Student: The target is a secreted protein, with this sequence: MLRYVLIPFLGLAGPFAAHAADPVIEQATAEPSGDTWRFSVTISHPDTGWEHYADGWRVLDMAGNELGLRVLAHPHVNEQPFTRSLAGVRLPAGTTQVQIQARCNLDGWAATTTVIDLH

The starting binder is this nanobody: QLQLVESGGGLVQPGGSLRLSCEASGFTLSDYDVAWYRQAPGKQRELVAFISRSGIIHYADSVKGRFTISRDNAKNTVYLQMNSLRPEDTAIYYCAKFDEYNGGNDDDYWGKGTPVTVSS

Backbone model:
Amino acid sequence: MLRYVLIPFLGLAGPFAAHAADPVIEQATAEPSGDTWRFSVTISHPDTGWEHYADGWRVLDMAGNELGLRVLAHPHVNEQPFTRSLAGVRLPAGTTQVQIQARCNLDGWAATTTVIDLH
Amino acid sequence: QLQLVESGGGLVQPGGSLRLSCEASGFTLSDYDVAWYRQAPGKQRELVAFISRSGIIHYADSVKGRFTISRDNAKNTVYLQMNSLRPEDTAIYYCAKFDEYNGGNDDDYWGKGTPVTVSS
């Protein structure tokens, strides 16, 4: 099995293995609430328990700066996918897009992000 | 008005002990899952200890055997007893509540934090 050069098998477990543990963002929405924003994010991850679970997601500006962090407090082995929200996020004036990036406790921040267009 | 107030942080020598308190006002803390998190400068916020509203407890591996989380429902308070403190325990410690059951409020709520410094 060769997954990339594609990359030599010497390193084992190519990009698919590295990204197979990343949480998947199934849906993400943003709604204004006064002078801040509330984000609702649906993710899925093959949580197995405290040893391996989705433990957070964050809102980034388009330059990659963190605007808000939603901590996921415990494993969701049987509740998949699941939705959590983060309120009170301040966005700079004129912001038209943000990115959502998820994390698991074992692999860290996912390699990819999901862009939300703000209306 | 809802509040979570952490207290009990400070400066302590390695090997010492501190007890952190997280007191809730404006709501009944025993209806919620509660966790202690910590954040050192330049690091990601990390779980320290978790207690569910039904009393299920979990500790991060780095603190297991040294820290104890507990509830006192009569005082509307959750505690973190920290023993055998190490320099790497230095951080701002945050208490947070979560409603992740039965269609409750999906939002989390955080205290302002209490600093802990472990240094000789």

Tutor: All the structures and effects we discuss are computed predictions, judged at the binding interface rather than measured.

Student: Numbering each chain sequentially, take binder Phe50 to Tyr, in CDR2. Does this mutant enhance binding to the target?

Tutor: No, predicted binding is essentially unaltered. Phe50 rests against the target's Trp50 and His74, and tyrosine does the same. The shared aromatic ring seems to do the work, with no evident gain from the hydroxyl. The starting design remains the running best.

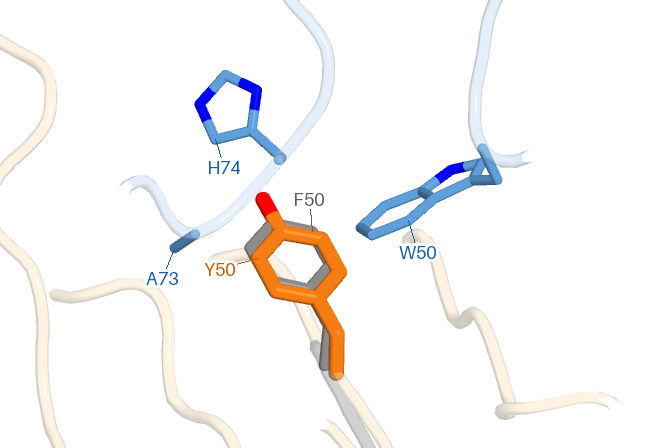
Binder Phe50 to Tyr, with the old side chain in gray, the new one in orange, and target Trp50, Ala73 and His74 in blue. Throughout, dashed lines are the polar contacts of just the one model drawn; the description keeps to bonds found in a majority of the models.

Student: After Gly104 to Leu in CDR3, does the binder bind more or less avidly?

Tutor: Apparently neither; modelled binding looks unchanged. Neither glycine nor leucine makes a lasting contact with the target, so the added hydrophobic side chain probably has nothing to bury itself against.

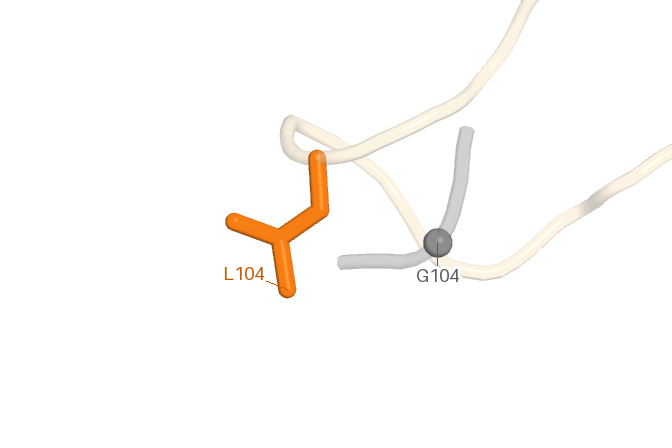
Binder Gly104 to Leu, with the old binder laid onto the new pose and no target residue near enough to draw.

Student: Rate His58 to Leu in CDR2 together with Glu100 to Tyr in CDR3: helps, hurts, or neutral?

Tutor: It hurts badly in the prediction. Binder His58 lies against target Trp50. Binder Glu100 touches target His74, hydrogen-bonds to it and to His76, and forms a salt bridge with Arg84. The mutant gives up both the histidine ring and the negative charge, but it cannot be placed reliably on the target, and this pair alone does not show which loss matters.

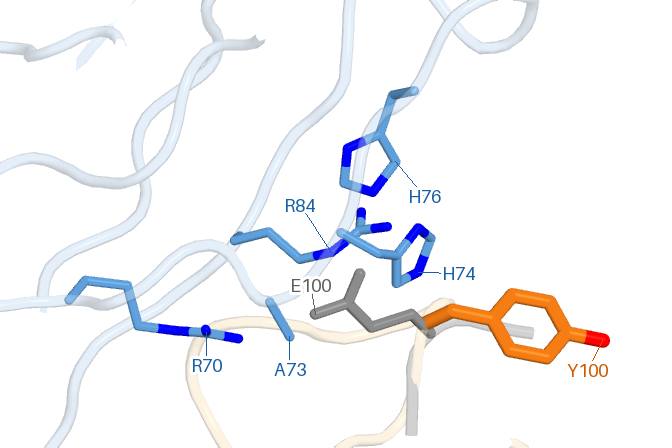
Binder Glu100 to Tyr, laid onto the earlier design's pose, near target Arg70, His74, His76 and Arg84.

Student: I only have budget for mutants that improve binding. Does Asp33 to Leu in CDR1, with His58 to Met, qualify?

Tutor: It doesn't; predicted binding drops sharply. Binder Asp33 only grazes target His74, while His58 meets target Trp50. A flexible methionine may be a poor substitute for a flat ring there, though the mutant has no dependable pose and either substitution could be responsible.

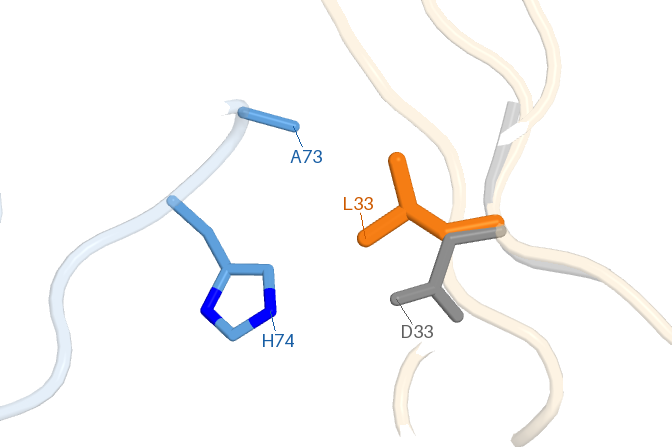
Binder Asp33 to Leu, laid onto the earlier design's pose, beside target Ala73 and His74.

Student: Does the binder bind better with Asp107 to Leu in CDR3?

Tutor: No, it is predicted to bind about the same. Aspartate forms a salt bridge with target Arg38 and a hydrogen bond with Ser85. Leucine instead lies along the target strand at Ser85, Leu86 and Ala87. The new packing seems to make up for the lost polar contacts, without surpassing them.

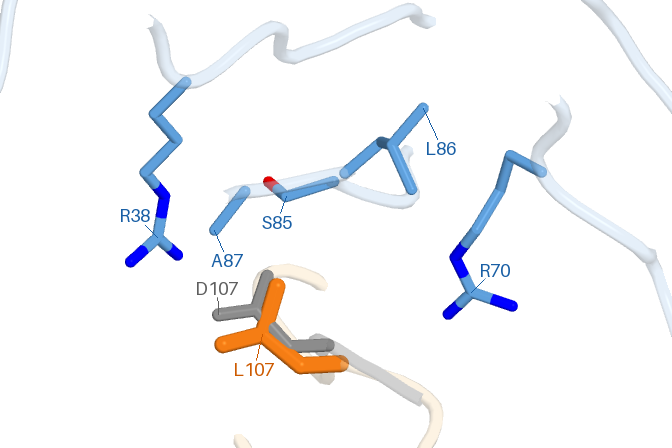
Binder Asp107 to Leu, with target Arg38, Arg70, Ser85, Leu86 and Ala87.

Student: Summarise the binding consequence of Tyr101 to Arg, also in CDR3.

Tutor: Unaltered binding, as modelled. Neither side chain engages the target consistently, which may be why exchanging an aromatic ring for a positive charge matters so little.

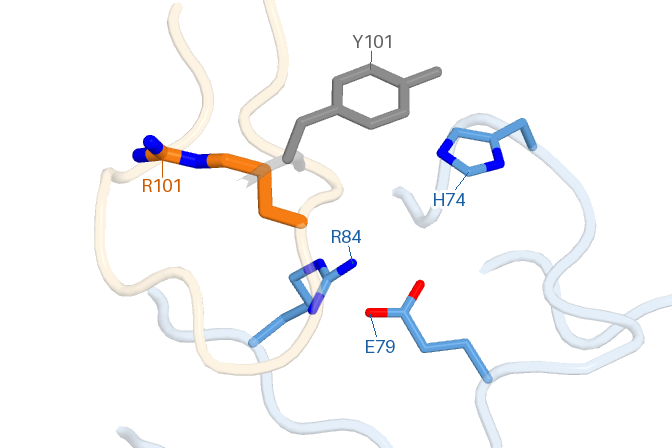
Binder Tyr101 to Arg, with target His74, Glu79 and Arg84.

Student: Does the CDR2 mutant combining Phe50 to Ser and His58 to Glu enhance binding?

Tutor: No, it greatly reduces predicted binding. Both original rings lean on target Trp50, and the phenylalanine also reaches target His74. A small serine and a charged glutamate presumably cannot replace that surface, although the mutant's placement is too uncertain to describe its contacts.

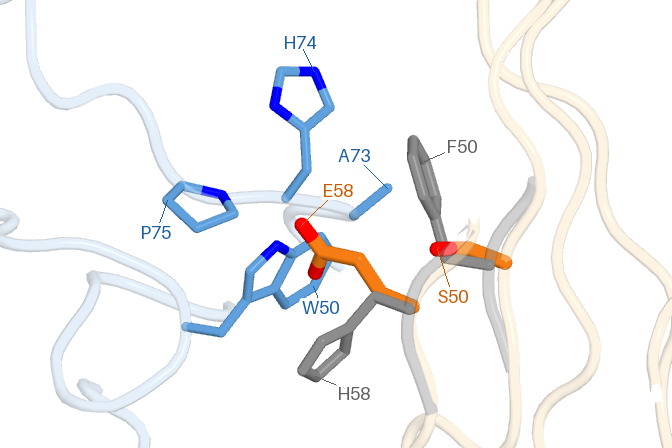
Binder Phe50 to Ser and His58 to Glu, laid onto the earlier design's pose, with target Trp50, Ala73, His74 and Pro75.

Student: After Gly103 to Pro and Asn105 to Ser in CDR3, is binding more or less avid?

Tutor: Apparently neither; the prediction is about level. Gly103 has no stable contact, and proline only brushes target Thr83 and Arg84. Asn105 just reaches target Arg38, whereas Ser105 hydrogen-bonds to it through the binder's backbone. These additions bring no clear benefit, so neither substitution is kept.

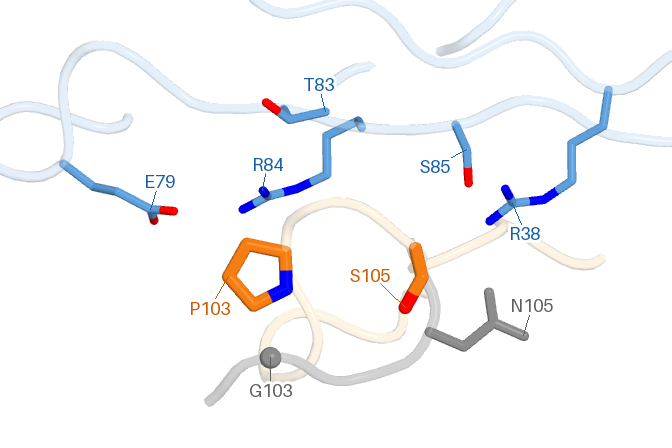
Binder Gly103 to Pro and Asn105 to Ser, with the old binder laid onto the new pose, near target Arg38, Thr83, Arg84 and Ser85.

Student: How would you rate Phe50 to Val combined with Asp108 to Phe in CDR3?

Tutor: It hurts predicted binding. Valine removes the ring that meets target Trp50 and His74, while phenylalanine removes the acid that sits against target Arg70 in a salt bridge. Either loss could matter, and no trustworthy pose shows what the replacements do.

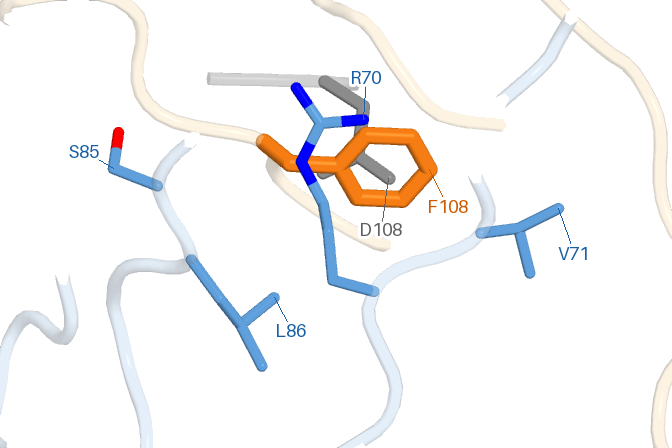
Binder Asp108 to Phe, with target Arg70, Val71, Ser85 and Leu86.

Student: Does Phe50 to Arg, on its own, earn a place in my budget?

Tutor: It doesn't; computed binding falls steeply, and the model finds no convincing way to dock the mutant. Since tyrosine is tolerated here, I infer that target Trp50 and His74 suit an aromatic ring much better than a long, charged chain.

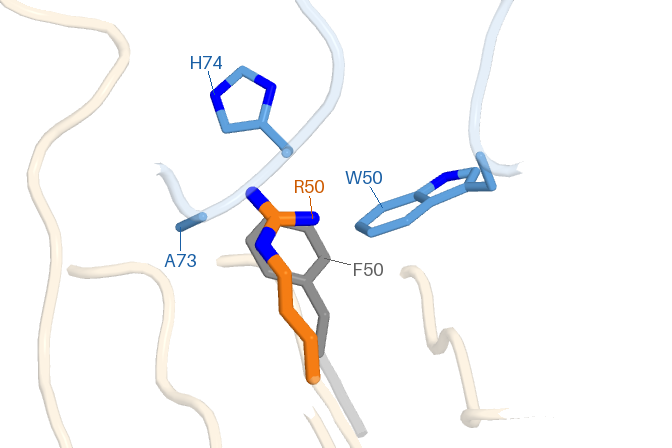
Binder Phe50 to Arg, beside target Trp50, Ala73 and His74.

Student: Does the binder bind better with just His58 to Ile?

Tutor: No, it is predicted to bind far worse, again without a reliable pose. This time the loss belongs to position 58 alone. Hydrophobicity is evidently not enough beside target Trp50; histidine's flat shape or its polarity may be what fits.

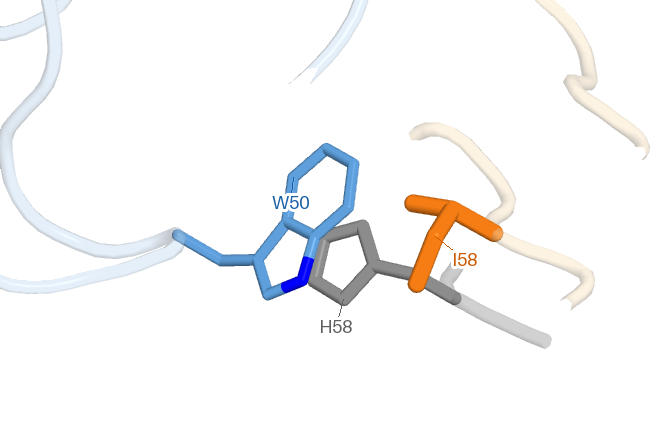
Binder His58 to Ile, beside target Trp50.

Student: Summarise the consequence of Glu100 to Trp with Asp106 to Thr, both in CDR3.

Tutor: Enhanced binding is predicted. Trp100 has no persistent contact, so the glutamate's bonds to target His74, His76 and Arg84 are gone. Thr106 keeps the aspartate's backbone hydrogen bond to target Arg70, and adds packing against Arg84 and hydrogen bonds to Ser85, including its backbone. Nearby, binder Asn105 gains a hydrogen bond to target Arg38, and the backbone of binder Asp107 bonds to target Ser85.

A closer fit along that strand may outweigh the lost bonds, but neither substitution can be credited separately. Both carry forward in the new running best.

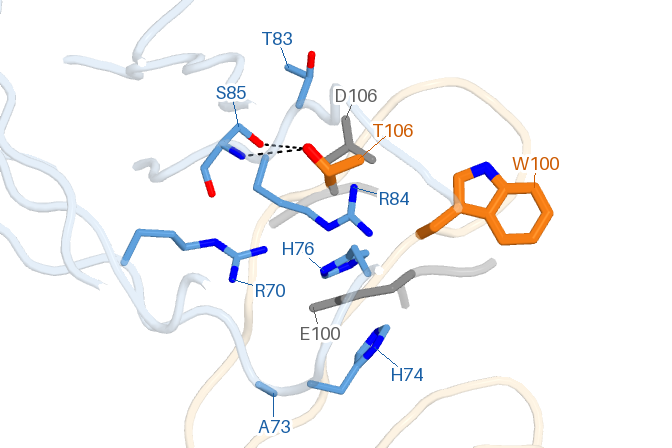
Binder Glu100 to Trp and Asp106 to Thr, with target Arg70, His74, His76, Arg84 and Ser85.

Student: Does adding Asp108 to Gln enhance binding?

Tutor: Yes, it enhances predicted binding. The salt bridge to target Arg70 goes, as does the bond from binder Asn105 to target Arg38. However, glutamine still lies against Arg70 and now hydrogen-bonds to the backbone of target Leu69 and Val71. It is longer than aspartate, and its amide can both donate and accept hydrogen bonds, which probably suits this strand's backbone. Gln108 joins the running best.

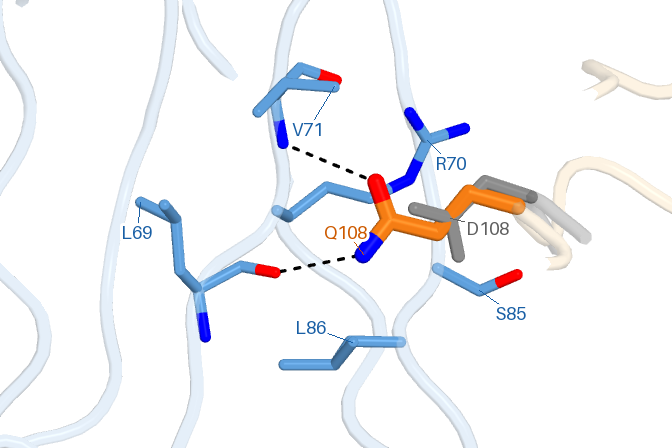
Binder Asp108 to Gln, with target Leu69, Arg70, Val71, Ser85 and Leu86.

Student: After His58 to Arg, does that binder bind more or less avidly?

Tutor: Less avidly, the model suggests. Arginine loses histidine's contact with target Trp50 and finds no steady partner. Binder Phe50 also comes away from target Trp50, Ala73 and His74. Gains elsewhere, including binder Arg45 against target Leu69, do not compensate. His58 may therefore help keep its aromatic neighbour seated, and it stays.

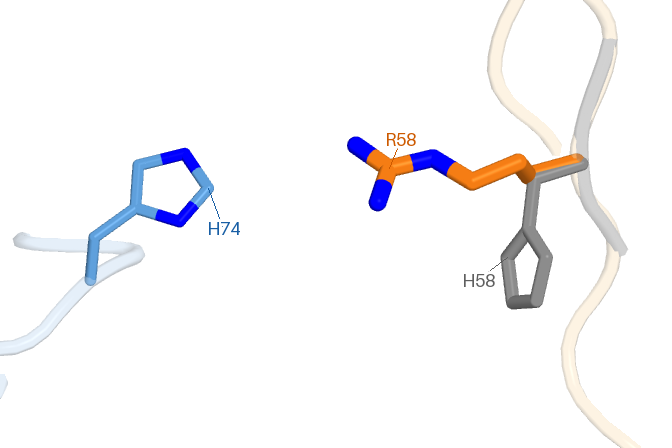
Binder His58 to Arg, with the old binder laid onto the new pose, near target His74.

Student: Rate Phe98 to Gln in CDR3: helps, hurts, or neutral?

Tutor: It hurts, by the prediction. In the running best, Phe98 covers target Val71 and Ala73. Glutamine keeps the Ala73 contact and hydrogen-bonds to target Arg70, but loses Val71, and binder Gln108 loses its bond to the backbone of target Leu69. The new polar contact and some extra packing elsewhere seem a poor exchange for a ring on this nonpolar patch.

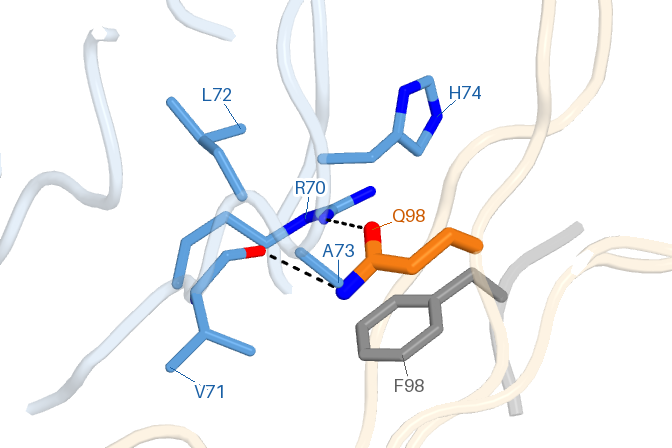
Binder Phe98 to Gln, with target Arg70, Val71, Leu72, Ala73 and His74.

Student: Would Phe98 to Leu qualify for my budget?

Tutor: It wouldn't; expected binding goes far down. Leucine also keeps target Ala73 and loses Val71, and the bond from binder Gln108 to target Leu69 again disappears, although binder Tyr37 gains contact with Ala73. Together, these mutants suggest that the ring's size and shape matter. The contacts do not fully explain why leucine fares worse than glutamine.

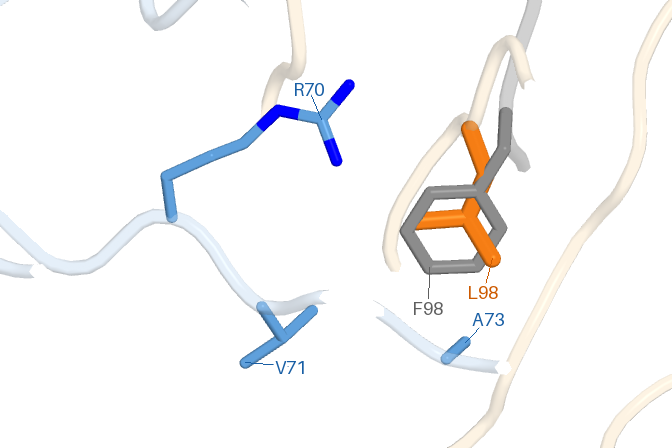
Binder Phe98 to Leu, beside target Arg70, Val71 and Ala73.

Student: Does the binder bind better with His58 to Leu and Phe98 to Leu together?

Tutor: No, far worse in the model. The binder shifts, and neither leucine holds a contact where the rings met target Trp50, Val71 and Ala73. Binder Phe50 loses its packing too. New contacts from binder Gln44, Arg45 and Gln108 do not rescue it, so the running best is unchanged.

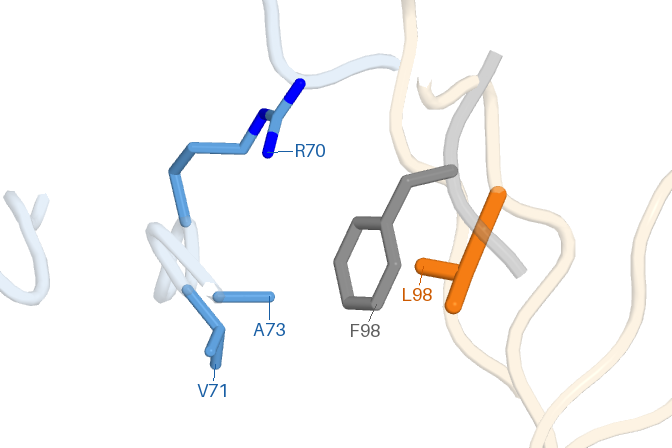
Binder Phe98 to Leu in the double mutant, with target Arg70, Val71 and Ala73.

Student: Summarise the binding consequence of Thr106 to Tyr in CDR3.

Tutor: Enhanced binding, as computed. Tyrosine gives up threonine's side-chain hydrogen bonds to target Ser85, but keeps the bonds from its own backbone to Arg70 and Ser85 and still rests on Arg84. A broad aromatic face may lie against arginine more favorably than a small threonine does, though that is an inference, since no new partner appears. This mutant becomes the running best.

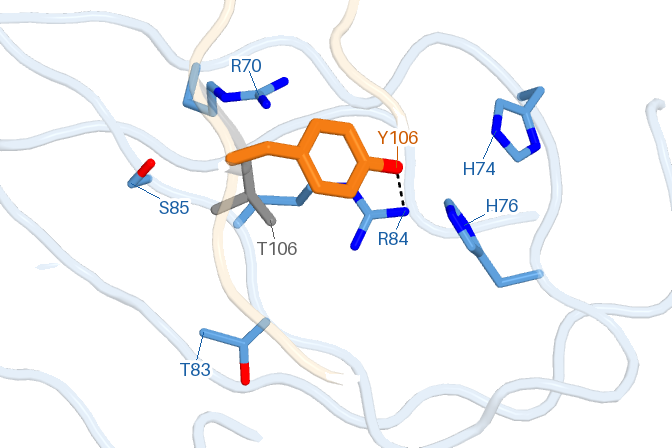
Binder Thr106 to Tyr, with target Arg70, His74, His76, Thr83, Arg84 and Ser85.

Student: Which design comes out best overall?

Tutor: The one carrying Glu100 to Trp, Asp106 to Tyr and Asp108 to Gln relative to the start. It is predicted to bind far better than the starting design, with a confidently modelled interface. Its sequence is: QLQLVESGGGLVQPGGSLRLSCEASGFTLSDYDVAWYRQAPGKQRELVAFISRSGIIHYADSVKGRFTISRDNAKNTVYLQMNSLRPEDTAIYYCAKFDWYNGGNYDQYWGKGTPVTVSS

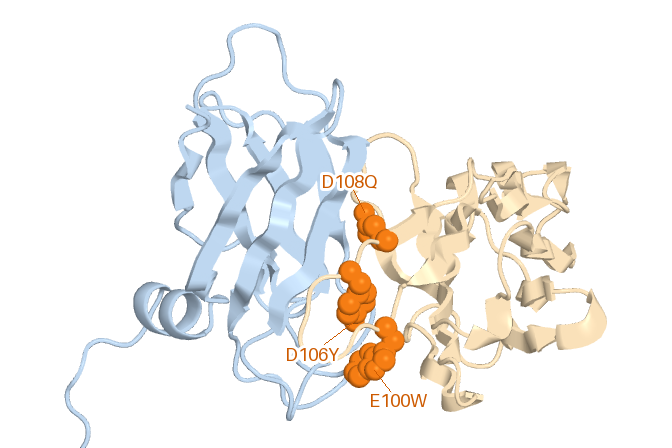
The whole final complex, with the target in pale blue, the binder in pale orange and the side chains that differ from the start as orange spheres.

Student: So what does this target want from a binder?

Tutor: The predictions favor rings on two patches: Phe or Tyr at binder position 50, with His58, around target Trp50 and His74, and binder Phe98 over target Val71 and Ala73. The framework supports them, with Leu47 on target Trp50, Tyr37 and Trp110 on target Val71, and Gln44 meeting target Arg103 and Trp109, although no mutant tests those positions.

They also favor a CDR3 that hydrogen-bonds along the target's strands. Binder Tyr106 pairs its backbone with target Ser85 while lying on Arg84, and binder Gln108 reaches the backbone of target Leu69 and Val71. Despite the target's arginines, salt bridges appear dispensable: the best design has no acid at binder position 100 or 108, and position 107 accepts either aspartate or leucine.

The substitutions tried at binder positions 101 and 103 to 105 make little predicted difference. What the predictions advise against is trading the rings at binder positions 50, 58 and 98 for non-aromatic side chains, even hydrophobic ones.